Researcher: An aspartate in one of the target's loops sits paired with two positive side chains of the starting antibody Fv. The target is a homeodomain-like domain-containing protein from Streptomycetaceae.

Target sequence: MMLPGATWHRGIDLIAVERAKSGRGDPPVLTEEEQRYACREMTDEGLSASFIADRLGVAQRTVTRWRDADARPESGDAG

Starting Fv: VH: EVKLVESGGGLVQPGGSLRLSCATSGFTFSDYKMAWVRQPPGKALEWLAFIRPKELRETTDYSASVKGRFTISRDNSQSILYLQMNTLRAEDSATYYCARIPTKEDDEEYWGQGTLVTVSA VL: QVLMTQTPLSLPVSLGDQASISCRSSQSLLISDGTNVLEWYLQKPGQSPKLLIYKASDRESGVPDRFSGSGSGTDFTLKISRVEAEDLGVYYCFQAKHLPPTFGGGTKLEIK

Computed backbone of the complex, before any changes:
Amino acid sequence: MMLPGATWHRGIDLIAVERAKSGRGDPPVLTEEEQRYACREMTDEGLSASFIADRLGVAQRTVTRWRDADARPESGDAG
Amino acid sequence: EVKLVESGGGLVQPGGSLRLSCATSGFTFSDYKMAWVRQPPGKALEWLAFIRPKELRETTDYSASVKGRFTISRDNSQSILYLQMNTLRAEDSATYYCARIPTKEDDEEYWGQGTLVTVSA
Amino acid sequence: QVLMTQTPLSLPVSLGDQASISCRSSQSLLISDGTNVLEWYLQKPGQSPKLLIYKASDRESGVPDRFSGSGSGTDFTLKISRVEAEDLGVYYCFQAKHLPPTFGGGTKLEIK
Repeated sequence: MMLPGATWHRGIDLIAVERAKSGRGDPPVLTEEEQRYACREMTDEGLSASFIADRLGVAQRTVTRWRDADARPESGDAG
Repeated sequence: EVKLVESGGGLVQPGGSLRLSCATSGFTFSDYKMAWVRQPPGKALEWLAFIRPKELRETTDYSASVKGRFTISRDNSQSILYLQMNTLRAEDSATYYCARIPTKEDDEEYWGQGTLVTVSA
Repeated sequence: QVLMTQTPLSLPVSLGDQASISCRSSQSLLISDGTNVLEWYLQKPGQSPKLLIYKASDRESGVPDRFSGSGSGTDFTLKISRVEAEDLGVYYCFQAKHLPPTFGGGTKLEIK
């Protein structure tokens, strides 16, 4: 069995992600990779695209695009 | 070679203030998340604070034990990390370490040698 | 706050013994990619801590393969298959999934 992405949390500030997801306190600044990671977790928790977009400060179409790409991994990878 | 060197520790009275410095070299300081961690003599390690890199607006997080009393900050032009400690208490007596936090899978974690702070009447 | 409970507090060994150190977290450290946000550090006397294991089971560069980490969720173990003198010191588990990041209380590996 292959586990997904071992690099996610070493390249991801999980403390900042947790603050962003919770909405408590001042919103942290996230990298795009961190926003995408947070979006994946919030999607797994059953949150709507509109809620995620609002919470992360990104366009809803960006959330939809990330969720589509995560549902079809390797679709754009020629490797 | 990556180097982190803490300084500014010493003896201070309760209620006093102290500023610790962490001089860094051998890496692009402004690209890295940095942390302060302390260890009272003979006791466990305690995380205190993070500060994020310049590109992430240098945002910070603190442990509850120091929030409101300590301030983490950075000078990217001089590659120095700071910890301003106010309203010091006896329980703040510890060796204080700075650390460079890995930001990519291939990054290594580095710690300084520590600087001793003693809060005593 | 996530509580990290290490057992035992002290682990006396003879050189060449196997050693096993336990860490239990009060909240799950498992994340959506199937990995755990759990690290193991060794602090030798008079030195700063050094990272041994990250993601519960991955060895940091330069760490001998006699060190192995295992576990998932809330229960984790560090094993040393054949203790050498350089392995003596205090071992800490650490999590940075939840604010605040927290260390375990430490396990002192020492000679009988």

Modeller: The structures and outcomes here are all computed, with no laboratory measurement behind them. H: and L: mark the antibody's heavy and light chains, target residues have no prefix, and numbering runs sequentially along each chain. That aspartate is Asp13, salt-bridged to H:Lys33 and H:Arg52. Beside it, Leu14 and Ile15 offer the light chain a hydrophobic patch on a helix.

Researcher: H:Arg52 also lies near the like-charged Arg19, and L:Ser32 grazes Tyr37, Arg40, Glu41 and Asp44. Is H:R52K + L:S32Q likely to strengthen binding?

Modeller: No, it probably weakens it, so the starting design remains our baseline, the best so far. The mutant has no reliable pose. Lysine keeps the charge but may miss arginine's hydrogen-bonding geometry, though either mutation could be responsible.

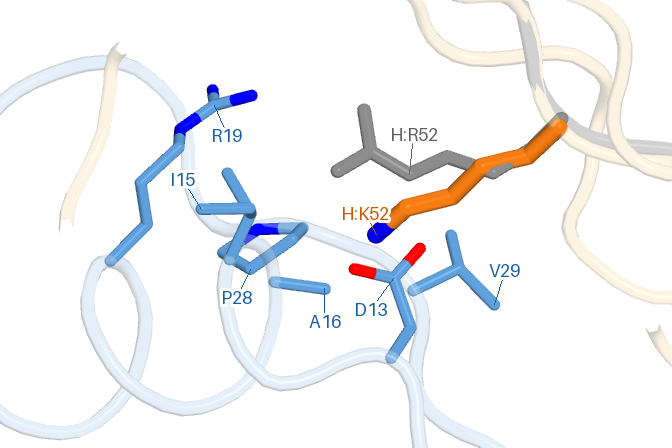
H:R52K overlaid on the earlier pose, with the old side chain gray, the new one orange, and target residues including Asp13 and Arg19 blue. Each close-up shows one of several predicted models, with close polar atoms joined by dashes; some don't hold up in repeat predictions, and the text doesn't count them.

Researcher: H:K33R + H:R52I changes both partners of Asp13. Does the modelled complex tighten or loosen?

Modeller: It loosens, and the antibody's placement becomes uncertain. Isoleucine cannot form a salt bridge, and an arginine at H:33 apparently does not compensate.

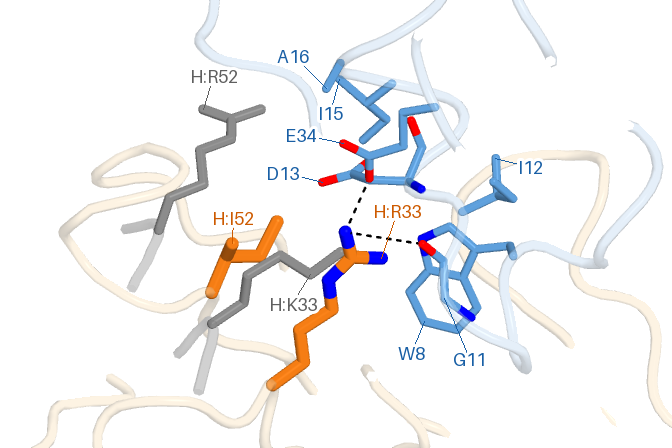
H:K33R + H:R52I, with the target's Trp8, Asp13, Ile15 and Glu34.

Researcher: H:Leu56 in CDR-H2 rests against Val29 and Thr31, and L:Asp33 in CDR-L1 against Pro4. Does H:L56R + L:D33E bind less well than the baseline?

Modeller: No, it is predicted to bind better and becomes the baseline. The pose shifts: H:Arg56 forms salt bridges with Asp13 and Glu34, L:Glu33 touches Trp8 and pairs with Arg40, and L:His98 gains a hydrogen bond to Glu18. Added charge pairing plausibly helps, but neither mutation can take the credit alone.

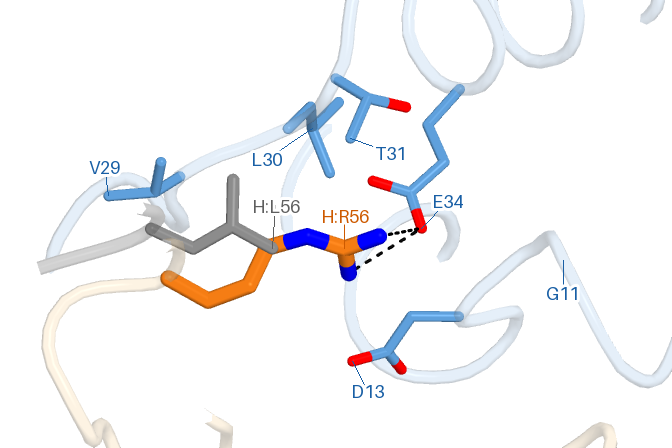
H:L56R, with the target's Asp13, Val29, Thr31 and Glu34.

Researcher: H:Lys33 pairs with Asp13, and L:Glu60 in CDR-L2 with Arg10. How does H:K33V + L:E60D compare with the baseline in affinity?

Modeller: Its predicted affinity falls short, and no dependable pose emerges. Valine removes a charge facing Asp13, while the shorter aspartate may struggle to reach Arg10.

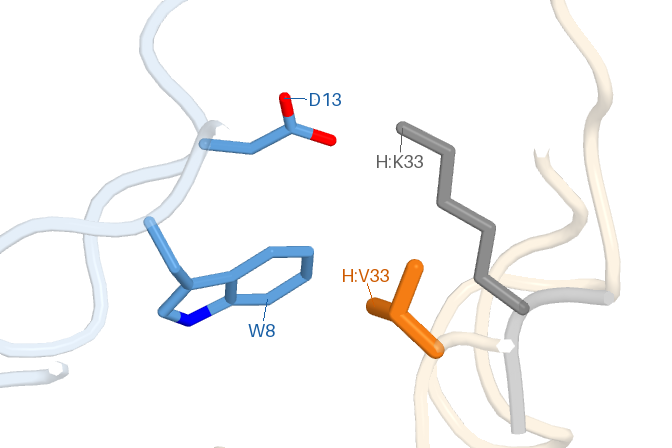
H:K33V, with the target's Trp8 and Asp13.

Researcher: H:K33V + H:E105D replaces the same Asp13 partner and shortens H:Glu105, which touches Ala6 from CDR-H3. Would that disrupt binding?

Modeller: Yes, binding is predicted to suffer, with the new contacts unresolved. Both mutants containing H:K33V lose ground, which suggests the lysine's salt bridge matters, although that mutation never appears alone.

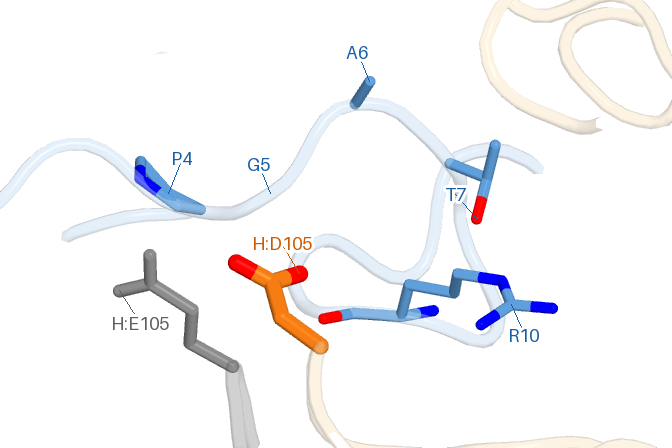
H:E105D, with the target's Pro4, Ala6, Thr7 and Arg10.

Researcher: H:Asp107 has a backbone hydrogen bond with Arg10, and L:Ala96 in CDR-L3 just brushes Leu14 and Ile15. If we make H:D107Y + L:A96V, do we lose affinity?

Modeller: Yes, computed affinity falls, and the binding geometry is unclear. A backbone bond can survive a side-chain swap, so the cost may lie in added bulk or in losing a negative charge near Arg10.

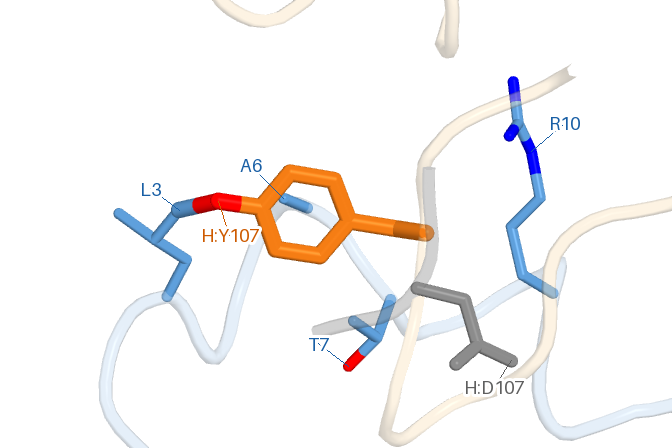
H:D107Y, with the target's Leu3, Ala6, Thr7 and Arg10.

Researcher: In CDR-H2, H:Phe50 lies against Ile15 while H:Arg52 pairs with Asp13. Is H:F50N + H:R52L likely to strengthen binding?

Modeller: No, weaker binding is expected, without a trustworthy pose. The mutant probably gives up both a hydrophobic contact and a salt bridge, and removing the positive charge near Arg19 does not rescue it.

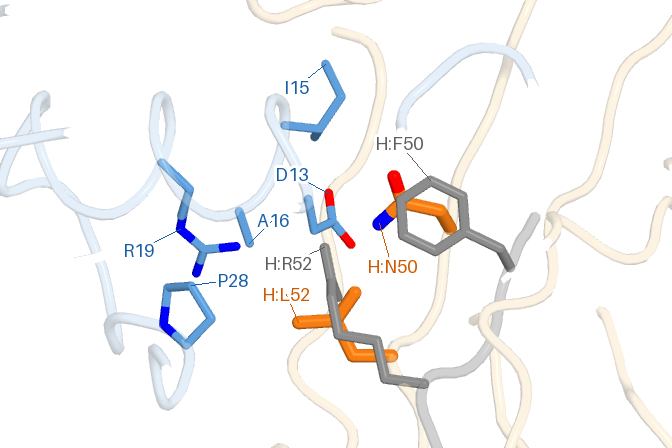
H:F50N + H:R52L, with the target's Asp13, Ile15 and Arg19.

Researcher: H:Thr103 skims Arg10 and Gly11, and L:Pro101 in CDR-L3 sits against Ile15. Does H:T103S + L:P101I tighten or loosen the modelled complex?

Modeller: It loosens it greatly, leaving no convincing arrangement. Proline's ring restricts the backbone and may shape the loop around Ile15 in a way isoleucine cannot. The serine could contribute too.

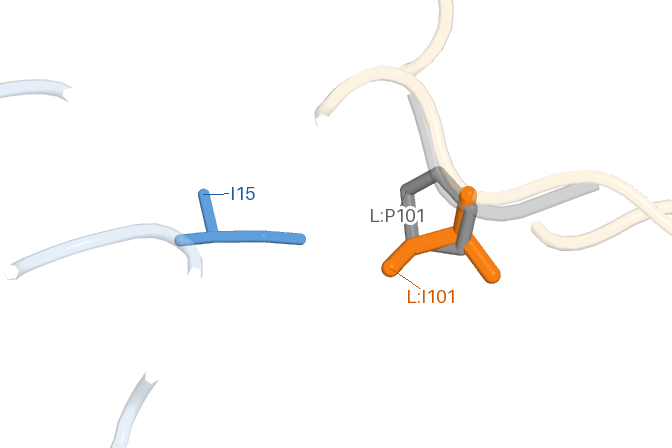
L:P101I overlaid on the earlier pose, with the target's Ile15.

Researcher: L:Ser32 lightly touches Tyr37, Arg40, Glu41 and Asp44, while L:Lys97 leans on Leu14. Does L:S32N + L:K97P bind less well than the baseline?

Modeller: Yes, far less well in the prediction, and its contacts cannot be assigned. Proline removes a backbone amide hydrogen and may distort CDR-L3 beside Leu14, though the asparagine's effect cannot be separated out.

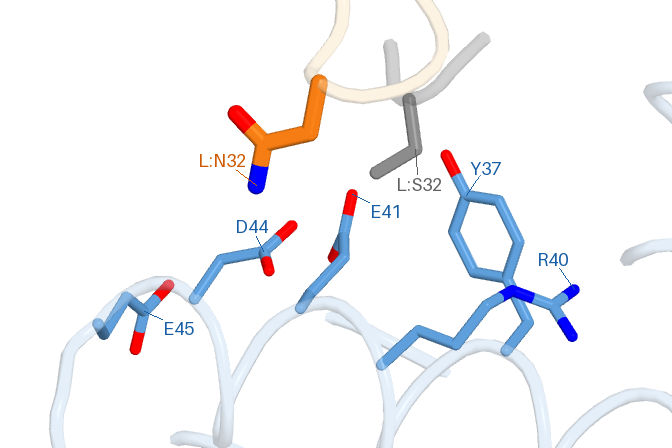
L:S32N, with the target's Tyr37, Arg40, Glu41 and Asp44.

Researcher: L:E60D + L:P101V alters the glutamate paired with Arg10 and the proline against Ile15. How does its affinity compare?

Modeller: It is predicted to fall below the baseline, with no settled pose. This fits the ideas that L:Glu60 supplies reach and L:Pro101 supplies shape, without proving either.

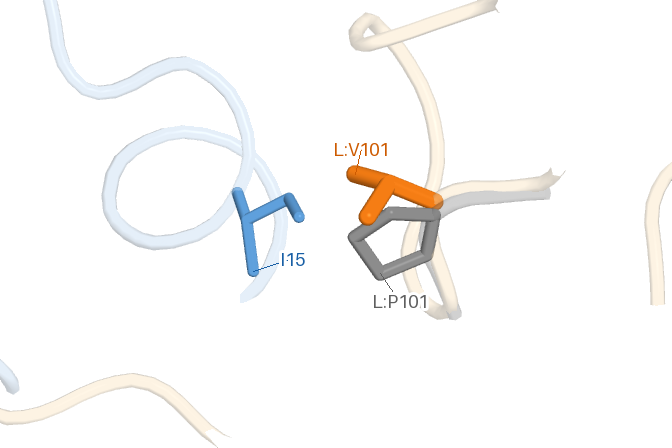
L:P101V superimposed on the earlier pose, with the target's Ile15.

Researcher: H:Arg56 bridges to Asp13 and Glu34, and L:Leu99 in CDR-L3 contacts Ile15. Would H:R56V + L:L99F disrupt binding?

Modeller: No, it greatly enhances predicted binding, and this becomes the baseline. The pose shifts, with H:Val56 nestling against Val29, Leu30 and Thr31, and L:Phe99 against Ile15. H:Glu55 gains contact with Thr31, while L:Ile31 loses Leu14 and L:His98 loses its bond to Glu18. Compact valine may suit that largely nonpolar loop, and phenylalanine may cover Ile15 better. Together they apparently outweigh the lost salt bridges.

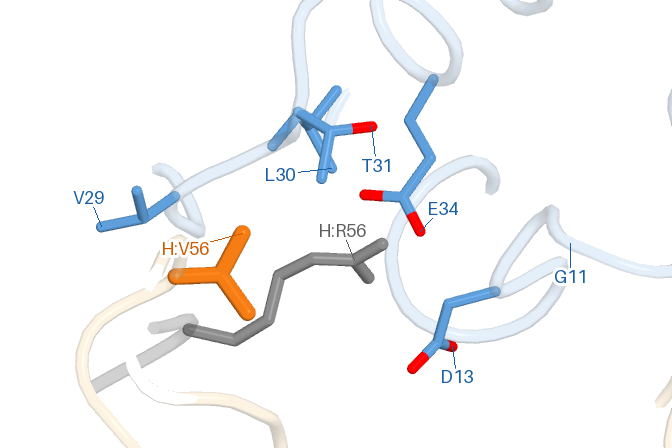
H:R56V, with the target's Asp13, Val29, Leu30, Thr31 and Glu34.

Researcher: H:Asp107 keeps its backbone bond with Arg10, and L:Val37 in CDR-L1 touches Leu14. If we make H:D107W + L:V37K, do we lose affinity?

Modeller: Yes, expected affinity drops sharply, and the antibody cannot be placed with confidence. A charged lysine probably suits Leu14 poorly, and tryptophan, like tyrosine before it, may crowd the space near Arg10.

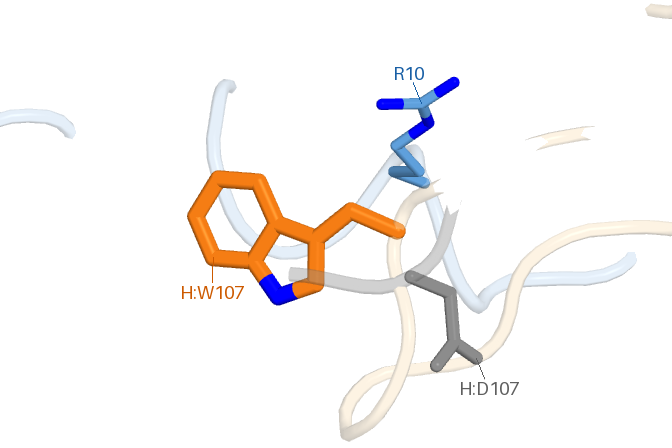
H:D107W overlaid on the earlier pose, with the target's Arg10.

Researcher: L:Val37 and L:Lys97 both rest on Leu14. Is L:V37I + L:K97I likely to strengthen binding?

Modeller: No, it is predicted to weaken it considerably. L:Ile37 contacts His9 and Leu14, but L:Ile97 only grazes Leu14, Ile15 and Glu18. Meanwhile, H:Arg52 moves clear of Arg19 and gains packing against Asp13, a hydrogen bond to the Val29 backbone and a salt bridge with Glu34. Looser packing at L:97 may matter, but these mostly favorable contacts do not explain so large a loss.

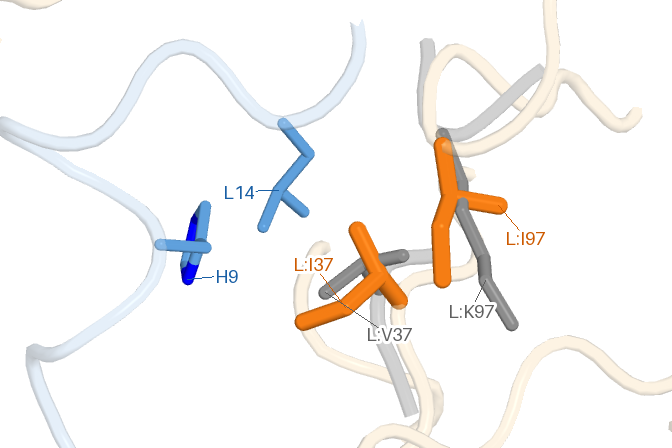
L:V37I + L:K97I, with the target's His9 and Leu14.

Researcher: H:Arg52 pairs with Asp13 in the baseline, and H:Glu55 touches Thr31. Does H:R52N + H:E55N tighten or loosen the modelled complex?

Modeller: It loosens it markedly, and the pose is doubtful. Short, neutral asparagine presumably cannot replace arginine opposite Asp13, and the Thr31 contact may suffer as well.

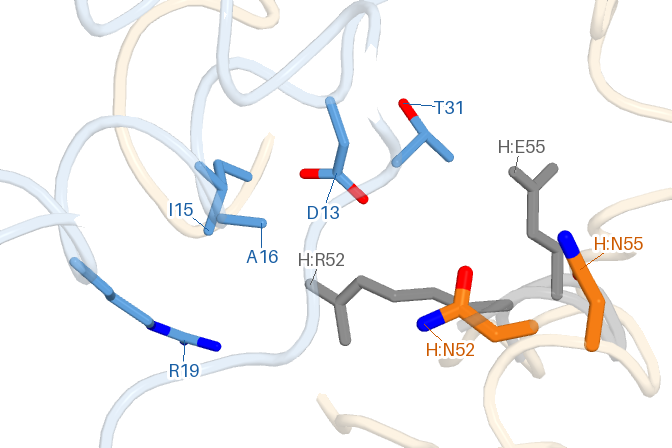
H:R52N + H:E55N superimposed on the earlier pose, with the target's Asp13, Arg19 and Thr31.

Researcher: H:Val56 lies along Val29, Leu30 and Thr31, and L:Glu33 is salt-bridged to Arg40. Does H:V56R + L:E33D bind less well than the baseline?

Modeller: Yes, modelled binding is much weaker. H:Arg56 touches Val29 and pairs with Glu34, L:Asp33 merely brushes Pro4, Gly5 and His9, and H:Glu55 loses Thr31. The new salt bridge seems a poor exchange for the loop packing and glutamate's reach.

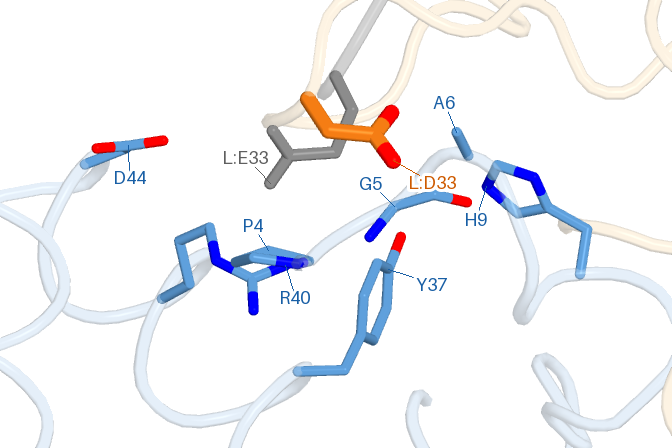
L:E33D, with the target's Pro4, Gly5, His9 and Arg40.

Researcher: H:Pro102 in CDR-H3 sits against Arg10, and L:Ile31 in CDR-L1 against Tyr37. How does H:P102V + L:I31L compare in affinity?

Modeller: It is predicted to outperform the baseline and replaces it. H:Val102 keeps the Arg10 contact, and L:Leu31 now meets Trp8 and Leu14, although L:Glu33 loses its salt bridge to Arg40. Leucine's different branching may fit that hydrophobic pair better, or valine may relax CDR-H3.

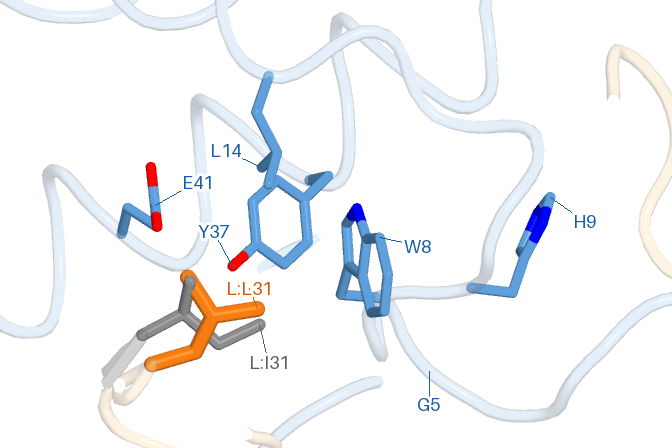
L:I31L, with the target's Trp8, His9, Leu14 and Tyr37.

Researcher: H:Arg52 still pairs with Asp13, and H:Glu105 now touches His9. Would H:R52H + H:E105Y disrupt binding?

Modeller: Yes, severe disruption is predicted, with no credible pose. Histidine is shorter than arginine and mostly neutral, so it probably serves Asp13 poorly. The bulky tyrosine may add to the cost.

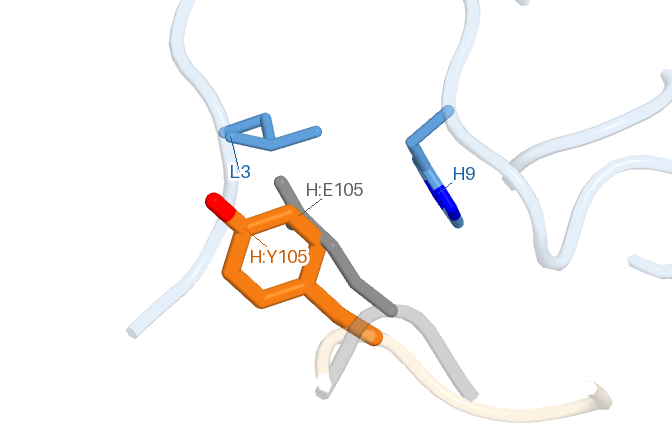
H:E105Y overlaid on the earlier pose, with the target's Leu3 and His9.

Researcher: Which design comes out best overall?

Modeller: The one carrying H:L56V + H:P102V + L:I31L + L:D33E + L:L99F relative to the start. It is predicted to bind far better than the starting Fv, and its interface is modelled with confidence.

Its sequence: VH: EVKLVESGGGLVQPGGSLRLSCATSGFTFSDYKMAWVRQPPGKALEWLAFIRPKEVRETTDYSASVKGRFTISRDNSQSILYLQMNTLRAEDSATYYCARIVTKEDDEEYWGQGTLVTVSA VL: QVLMTQTPLSLPVSLGDQASISCRSSQSLLLSEGTNVLEWYLQKPGQSPKLLIYKASDRESGVPDRFSGSGSGTDFTLKISRVEAEDLGVYYCFQAKHFPPTFGGGTKLEIK

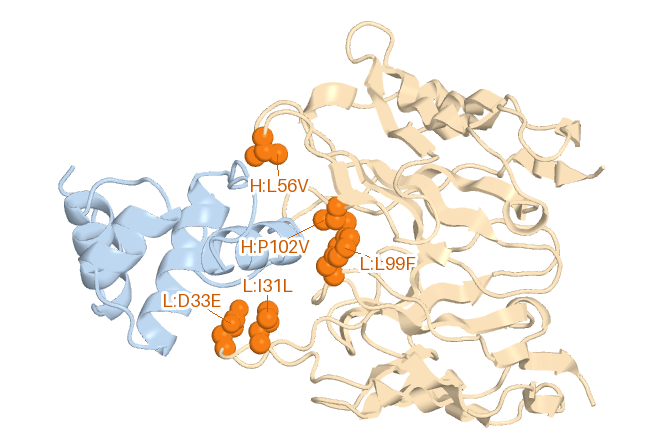
The whole final complex, with the target pale blue, the antibody pale orange, and side chains that differ from the start as orange spheres.

Researcher: What does this target want from a binder?

Modeller: The predictions favor charge pairs beside a well-covered hydrophobic patch. Asp13 takes the long, positive H:Lys33 and H:Arg52, while Arg19 and Arg10 take the acidic H:Asp61 and L:Glu60, respectively. Arg10 also rests against H:Val102 and L:Tyr54 and has a backbone hydrogen bond with H:Asp107.

For packing, they favor rings around Ile15, supplied by H:Phe50, L:Phe99 and L:Pro101. The aliphatic L:Leu31 and L:Val37 cover Trp8 and Leu14, with L:Lys97 also on Leu14 and L:Glu33 reaching the Trp8 backbone. A compact, nonpolar H:Val56 suits the loop from Val29 to Thr31.

They disfavor replacing either partner of Asp13, even with another positive residue, shortening L:Glu60, putting aromatics at H:107, or changing L:Val37, L:Lys97 or L:Pro101. Because the mutations come in pairs, each of these preferences is an inference about the individual position.